# Shaping a nanobody interface against a Rhodobacterales carph-isopro domain protein

The target was a carph-isopro domain-containing protein from Rhodobacterales, possibly a single domain of it: MYASTKHLIDEFGGYREVAARMGLKATTVHSHMSAGVFPAKWFAAFASLAGEKGKPIPGQELFSFVPLPAPKMSGERGRAA

The starting binder was this nanobody (VHH): QVQLVESGGGLVQAGGSLRLSCAASESISSLLLVGWFRQAPGPEREFVATILIKNDRTYYRNSVKGRFTISRDNAKNTVYLQMNNMKPEDTAVYYCAAFKLTSSSIFDVDLYWGQGTQVTVSS

Predicted structure:
Amino acid sequence: MYASTKHLIDEFGGYREVAARMGLKATTVHSHMSAGVFPAKWFAAFASLAGEKGKPIPGQELFSFVPLPAPKMSGERGRAA
Amino acid sequence: QVQLVESGGGLVQAGGSLRLSCAASESISSLLLVGWFRQAPGPEREFVATILIKNDRTYYRNSVKGRFTISRDNAKNTVYLQMNNMKPEDTAVYYCAAFKLTSSSIFDVDLYWGQGTQVTVSS
């Protein structure tokens, strides 16, 4: 549906508008947009925002789900990939 | 910290069905989004299905649409993946993922993974 991180951002009003909505600095959003990929943890936020605005959910390819650590024993806590 | 435990994996013949469960250590209703991802032999973990908790909107990888269904049971704090008409290419370790808000900003999100459950589809 969305061709790029920039296309996604433009559909939501540009990186300054998205940054204001996210509670982040505009430079942070711009950096990720320019790099062509967002952090994986932002997938849920963009999915929720798309649902609010009646827009398509963004494709997983715009988010860095690459690579996850090897599976570990249960009980490990802390940082997500 | 959210703990996730997957279950229901196993060996199934092509055309068969399995139901995966993902039990969460806290209320499902406190999460933003829960999803299933899988990792076959190879470098990438790929998206399978997600459910947006606040409105139950579901999203699927194109190759599983019509065969897989994601659902939840708030009383049991569990998210399910019903997998029907399974194919050898569905063989993978399946991971449950939870996206939890850490502040009032929708983008302050922690991502939690389960340990995975092996699914093997024989031809």
């Amino acid at each position: 549906m969305y061709a790029s991180t920039k296309h996604l951002i433009d559909e939501f009003g540009g990186y300054r508008e998205v940054a204001a909505r996210m509670g982040l600095k505009a430079t942070t959003v711009h950096s990720h947009m320019s790099a062509g990929v967002f952090p994986a943890k932002w997938f849920a936020a963009f999915a929720s925002l798309a649902g609010e605005k009646g827009k398509p959910i963004p494709g997983q390819e715009l988010f860095s789900f690459v690579p996850l650590p090897a599976p570990k024993m249960s009980g490990e806590r802390g940082r997500a990939a | 910290q959210v703990q996730l435990v997957e279950s229901g994996g196993g060996l199934v013949q092509a055309g068969g069905s399995l139901r995966l469960s993902c039990a969460a250590s806290e209320s499902i209703s406190s999460l933003l989004l829960v999803g299933w991802f899988r990792q076959a032999p190879g470098p990438e973990r790929e998206f399978v299905a997600t459910i947006l908790i606040k409105n139950d909107r579901t999203y699927y990888r194109n190759s599983v649409k019509g065969r897989f269904t994601i659902s939840r049971d708030n009383a049991k704090n569990t998210v399910y993946l019903q997998m029907n008409n399974m194919k050898p290419e569905d063989t993978a370790v399946y991971y449950c993922a939870a996206f939890k808000l850490t502040s009032s900003s929708i983008f302050d999100v922690d991502l939690y993974w389960g340990q995975g459950t092996q699914v093997t589809v024989s031809s």

The site took in target Ala20 to Gly23, a helical stretch from Ala40 to Glu52, and a mostly loop region from Ile57 to Pro67. Numbering is sequential along each chain and follows no antibody scheme. All structures and outcomes here were computed, and none was measured at the bench. Each variant was compared with its parent, the best design up to that point.

## CDR2 and CDR3, with one position in CDR1

The first variant combined K54N and R57H in CDR2 with F107V in CDR3, and predicted binding was about the same. It gave up two basic side chains and a phenyl ring, but neither it nor the starting design could be placed reliably on the target, so there were no contacts to compare. The starting design remained the parent.

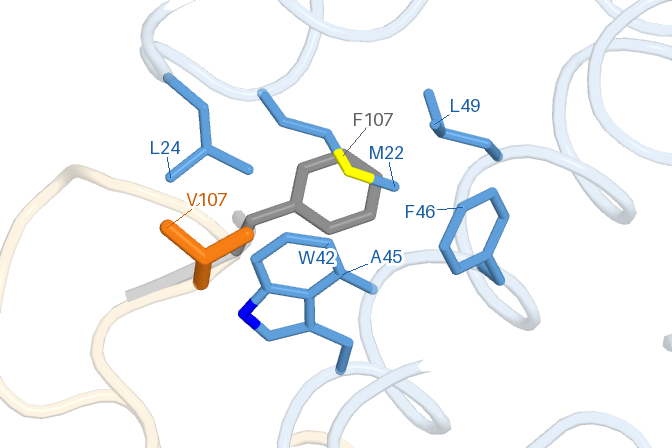
F107V near target Met22, Ala45 and Leu49, with the old side chain in gray, the new one in orange and target residues in blue. Only one of the repeated predictions is pictured each time, with dashes for its possible hydrogen bonds; the text goes by what most predictions agree on, which may be fewer bonds.

Pairing K54S with V109T also left the modelled interface essentially unchanged. Both substitutions introduced small hydroxyl side chains, one in CDR2 and one in CDR3. The binder's position stayed uncertain, and neither was kept.

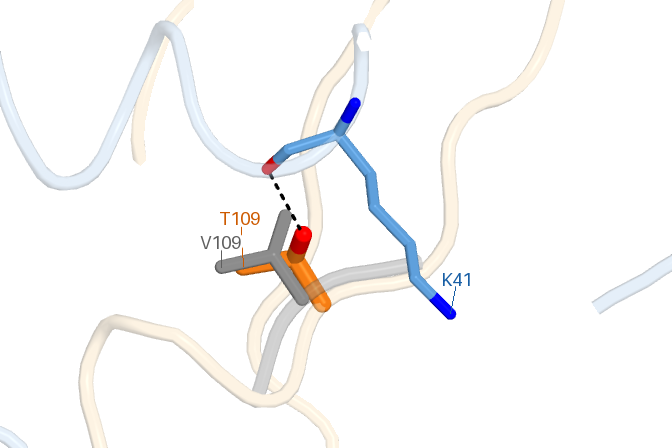
V109T beside target Lys41.

L33I in CDR1, together with S105K and I106L in CDR3, was expected to hurt. Two substitutions moved an aliphatic branch point and the other added a positive charge. Without a dependable binding geometry, the loss could not be traced to any of them, and the variant was dropped.

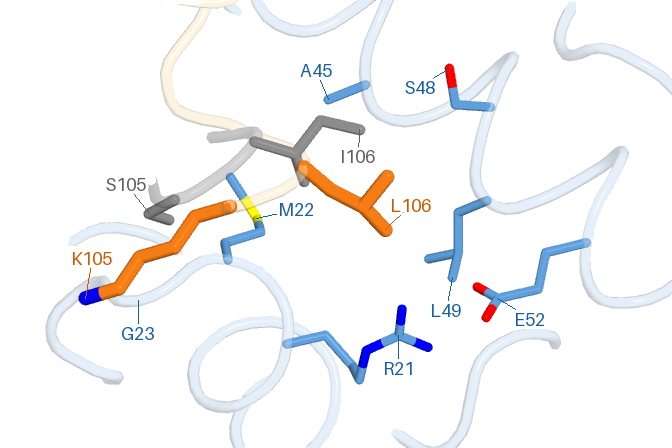
I106L and S105K with target Arg21 to Gly23, Ser48 and Glu52.

With Y59G in CDR2 and S105D in CDR3, predicted binding held roughly level. Removing an aromatic side chain and adding a carboxylate still produced no well-defined complex, so the parent stayed.

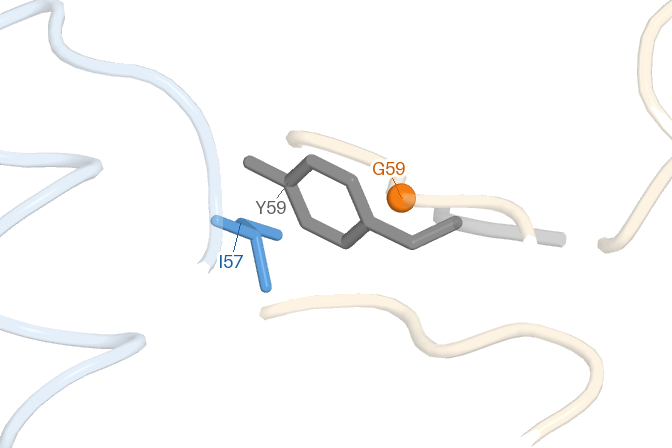
Y59G beside target Ile57.

I106F on its own was a predicted loss. It replaced a branched CDR3 side chain with a larger, flat ring, but the docking remained too uncertain to explain the result. The variant was set aside.

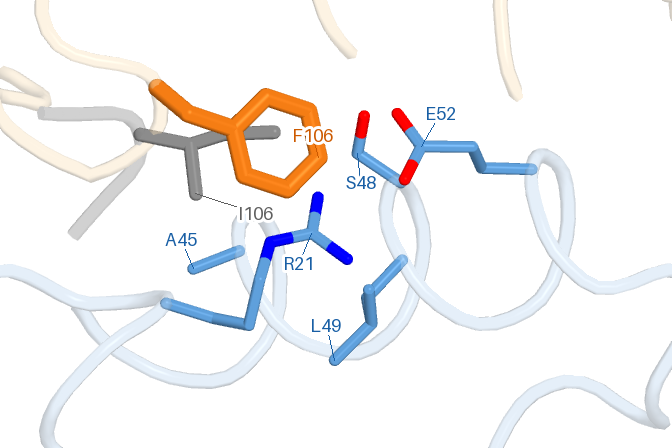
I106F with target Arg21, Ala45, Ser48, Leu49 and Glu52.

The L52R variant was expected to be a weaker binder and was not kept. A long, charged side chain may have suited this CDR2 position less well than leucine, although no reliable contacts were available to support that idea.

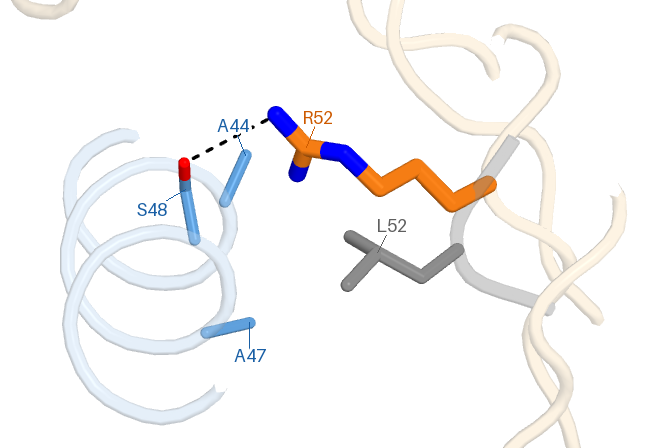
L52R near target Ala44, Ala47 and Ser48.

## CDR3 between target Met22 and Lys41

When I106F and V109T were made together, the modelled interface improved. The nanobody now had a well-defined position, with its Phe106 resting against target Met22 and Gly23 and its Thr109 hydrogen bonding to the backbone of target Lys41. Glycine leaves a flat stretch of backbone open to a ring, while threonine keeps the shape of valine and adds a hydroxyl.

I106F had been a predicted loss alone, and V109T had made little difference alongside K54S. The two therefore seemed to depend on each other, perhaps because the loop needed both attachments to settle. This variant became the parent.

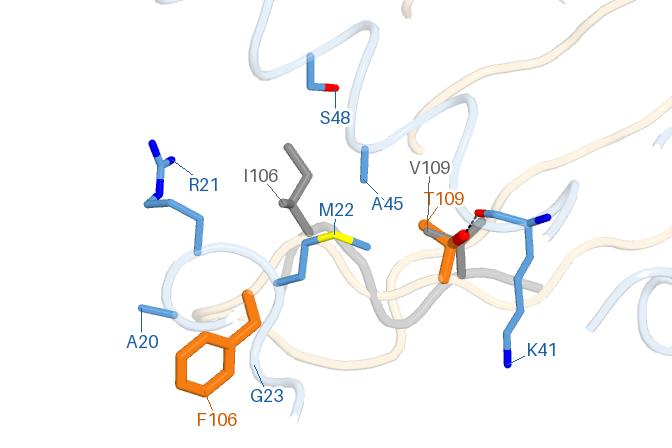
I106F and V109T with target Met22, Gly23 and Lys41.

V34I in CDR1, with T102I and F107Y in CDR3, gave a predicted gain. Binder Phe107 had lain against target Arg21, Met22, Ala45, Ser48, Leu49 and Glu52, with a main-chain hydrogen bond to Arg21. Tyr107 preserved all of this and added a hydrogen bond to target Glu52, as suits a ring with a polar tip on a partly nonpolar patch bordered by a carboxylate.

Binder positions 34 and 102 made no consistent target contact before or after. Elsewhere, binder Leu52 came to touch target Ser48, and binder Asp108 reached target Leu24. The tyrosine offered the most direct explanation, but the isoleucines could have helped by shaping the loops, and no variant separated them. All three were carried forward.

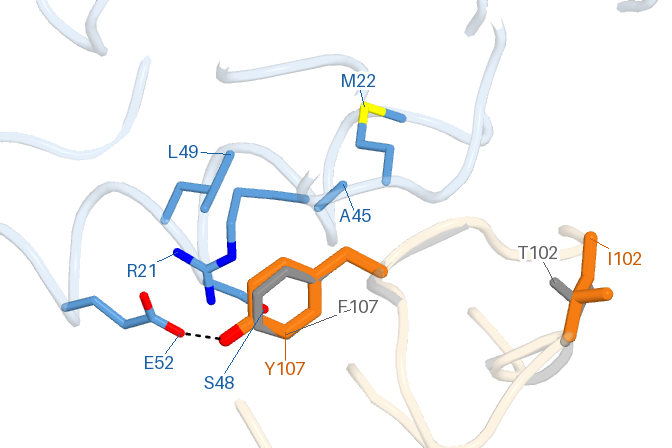
F107Y and T102I with target Arg21, Met22, Leu49 and Glu52.

R57Y, F106I and T109E together made predicted binding far weaker. In the parent, Phe106 had covered target Arg21 to Gly23 and Thr109 had bonded to the backbone of target Lys41, while Arg57 had no regular partner. The variant could no longer be placed reliably. Losing both the ring and the hydroxyl was the likely cause, though R57Y could not be cleared, and the parent was retained.

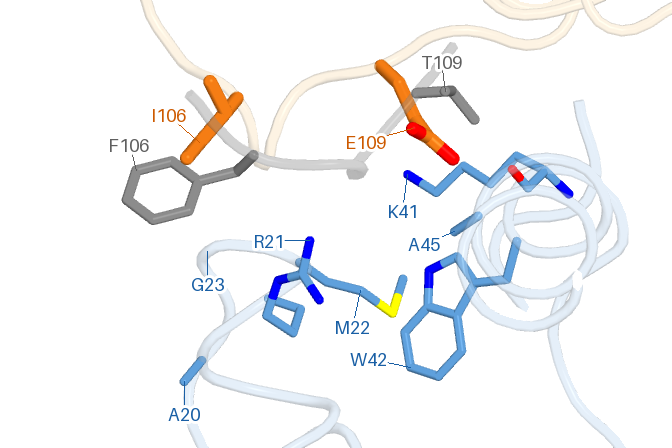
F106I and T109E overlaid on the parent's pose, near target Arg21 to Gly23 and Lys41.

Combining L52P with F106D brought a large predicted loss. Binder Leu52 had touched target Ser48 and binder Phe106 had lain over target Arg21 to Gly23, but the variant had no settled orientation. Aspartate offers a charge where the ring offered a broad nonpolar face, and proline could have distorted CDR2. Either might have been enough, and both were discarded.

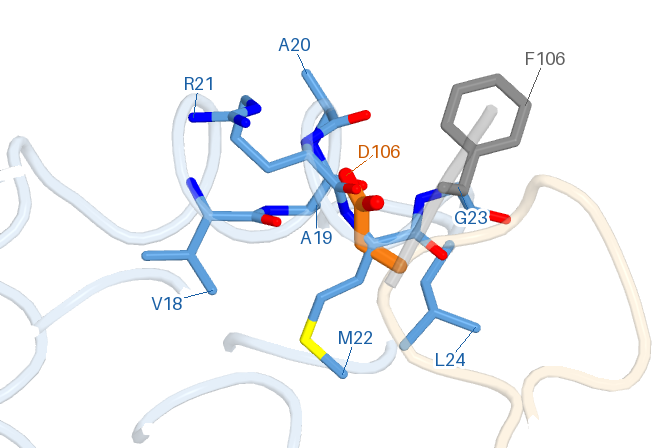
F106D overlaid on the parent's pose, beside target Val18 to Leu24.

With F106L and L111Y, the modelled interface deteriorated sharply. The parent's Leu111 had sat against target Ala40 and Lys41, and its Phe106 against target Arg21 to Gly23. With both replaced, the binder's placement became uncertain. Leucine may have been a poor stand-in for the flat ring, or tyrosine too bulky at 111. The parent stayed.

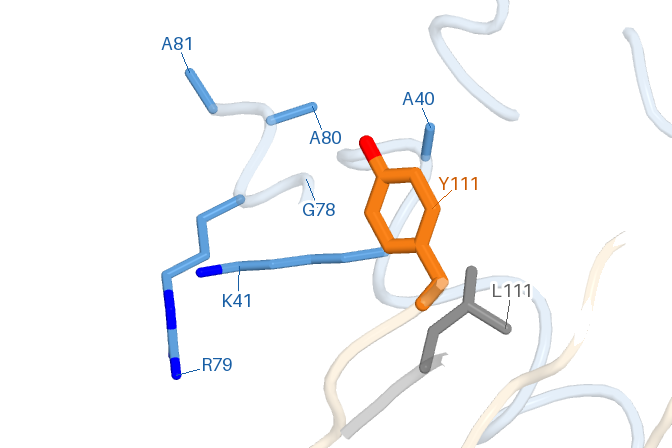
L111Y with target Ala40, Lys41 and Gly78 to Ala81.

## The loops around target Phe43 and Met22

The single CDR1 substitution L33M was expected to help. Binder Met33 touched target Phe43 and Ala44, just as leucine had, so the contacts alone did not explain the gain. The flexible, unbranched methionine may have fitted more closely against the aromatic ring and the small alanine. It joined the parent.

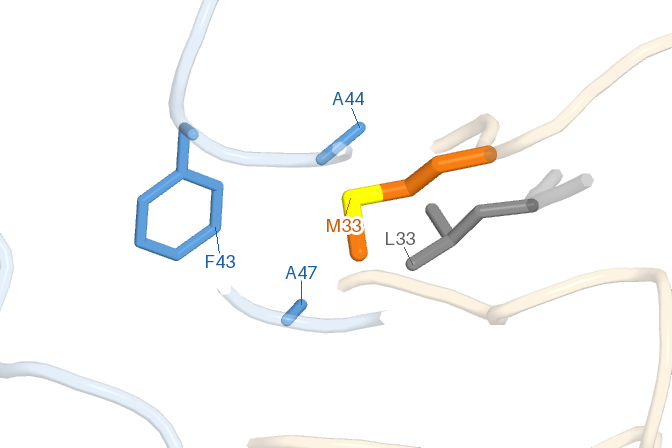
L33M beside target Phe43, Ala44 and Ala47.

After D108G in CDR3, predicted binding was stronger. Binder Asp108 had made a main-chain hydrogen bond with target Met22 and touched target Leu24. Glycine kept the bond and gave up the Leu24 contact, which suggested that the backbone was what mattered here. It may have eased a turn in the loop or spared the cost of holding a charge beside nonpolar residues. Gly108 was carried forward.

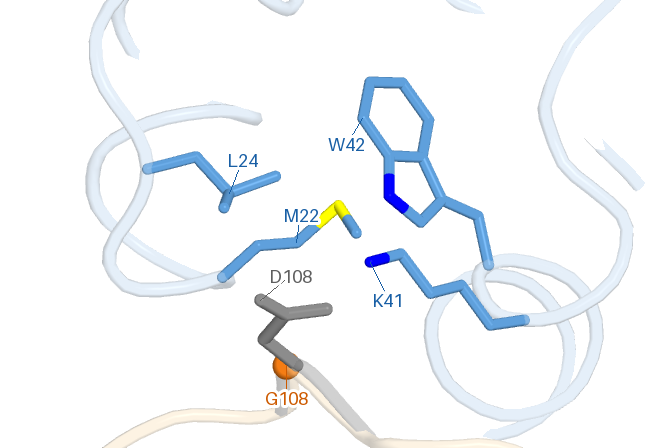
D108G with target Met22, Leu24, Lys41 and Trp42.

A variant carrying L32M, L52E and F99L, one in each CDR, was expected to be a much weaker binder. In the parent, Leu32 had met target Ala44, Leu52 had met target Ser48, and Phe99 had spanned target Lys41, Phe43 and Ala44. All three substitutions thus altered contacts with the same helical stretch, and no reliable complex remained. The lost ring at 99 and the new charge at 52 were plausible causes, but none of the three was isolated, and none was kept.

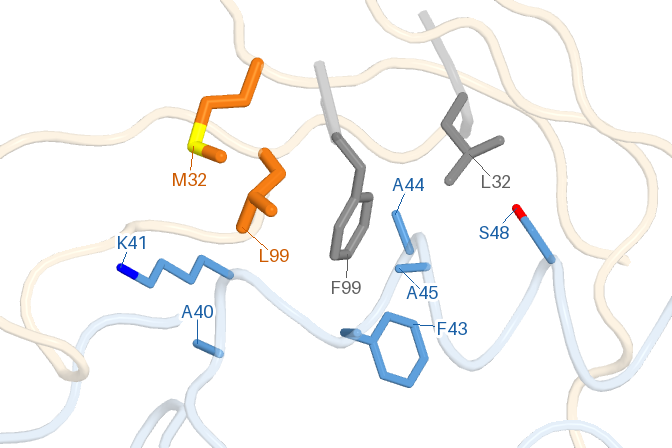
F99L and L32M with target Lys41, Phe43, Ala44 and Ser48.

## CDR3 side chains facing target Gly23 and Lys41

F106W alone produced a large predicted loss. Binder Trp106 still reached target Met22 and Gly23, but it no longer touched Arg21, and the nanobody shifted on the target. Being aromatic was evidently not sufficient, and the larger indole probably could not fit where the phenyl ring had. Phe106 stayed.

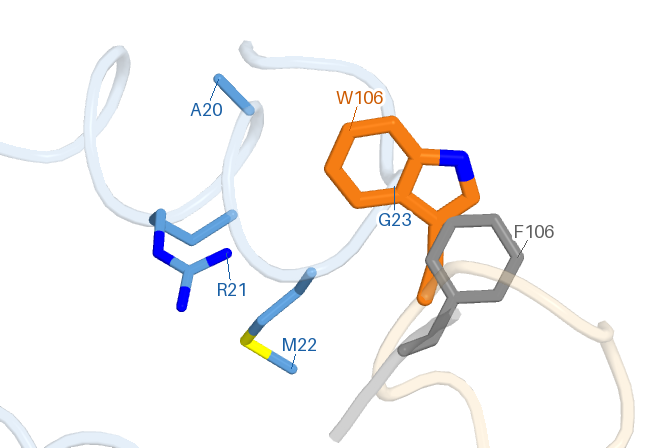
F106W beside target Ala20 to Gly23.

T109Y was expected to hurt severely. Binder Thr109 had hydrogen bonded to the backbone of target Lys41, whereas the tyrosine variant had no dependable placement. Tyrosine carries its hydroxyl at the far end of a rigid ring, which probably overshot the backbone and crowded the site. Thr109 was retained.

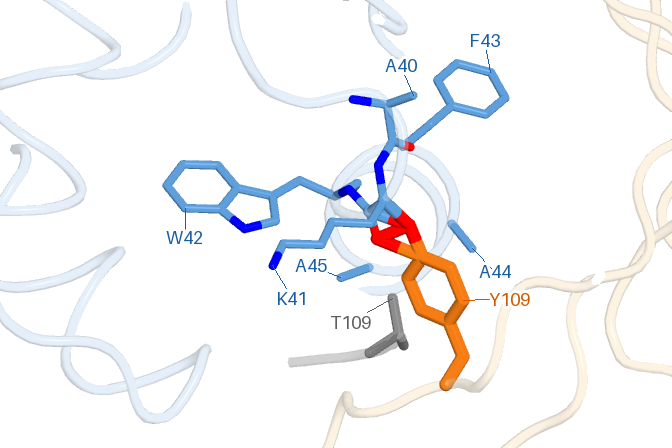
T109Y with target Ala40 to Ala45.

## The whole interface

The best design carried L33M, V34I, T102I, I106F, F107Y, D108G and V109T. Its complex was modelled with confidence, and its predicted binding was far stronger than that of the starting design.

Its sequence was: QVQLVESGGGLVQAGGSLRLSCAASESISSLLMIGWFRQAPGPEREFVATILIKNDRTYYRNSVKGRFTISRDNAKNTVYLQMNNMKPEDTAVYYCAAFKLISSSFYGTDLYWGQGTQVTVSS

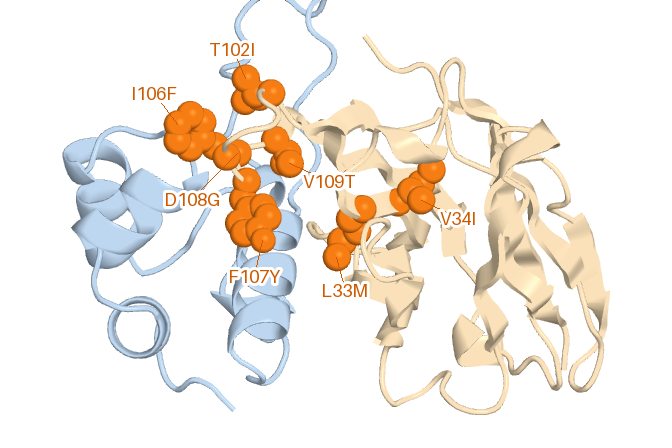
The whole complex, with the target in pale blue, the binder in pale orange and side chains that differ from the start as orange spheres.

Part of this interface came from framework residues that were never varied. Binder Phe37 and Trp113 met target Phe65, and binder Glu44 met target Val66. Binder Arg45 and Phe47 made hydrogen bonds involving the backbone with target Gln60. Arg45 also paired main chains with target Phe65 and touched Pro67, while Phe47 lay against target Phe43. In CDR2, binder Tyr59 rested on target Ile57.

Above all, the predictions favored a CDR3 that bridged target Arg21 to Gly23 and the helical stretch around Lys41. That meant phenylalanine at binder position 106 together with a small hydrogen-bonding threonine at 109, a tyrosine at 107 within reach of target Glu52, and glycine at 108, with the backbones of 107 and 108 bonded to the target's. Along the helix they favored methionine at 33 and keeping the binder's nonpolar Leu32, Leu52, Phe99 and Leu111.

The clearest things to avoid were bulkier rings, namely tryptophan at 106 and tyrosine at 109. The predictions also disfavored charge or proline at 52 and nonaromatic replacements for Phe106, although most of that evidence came from variants with several substitutions.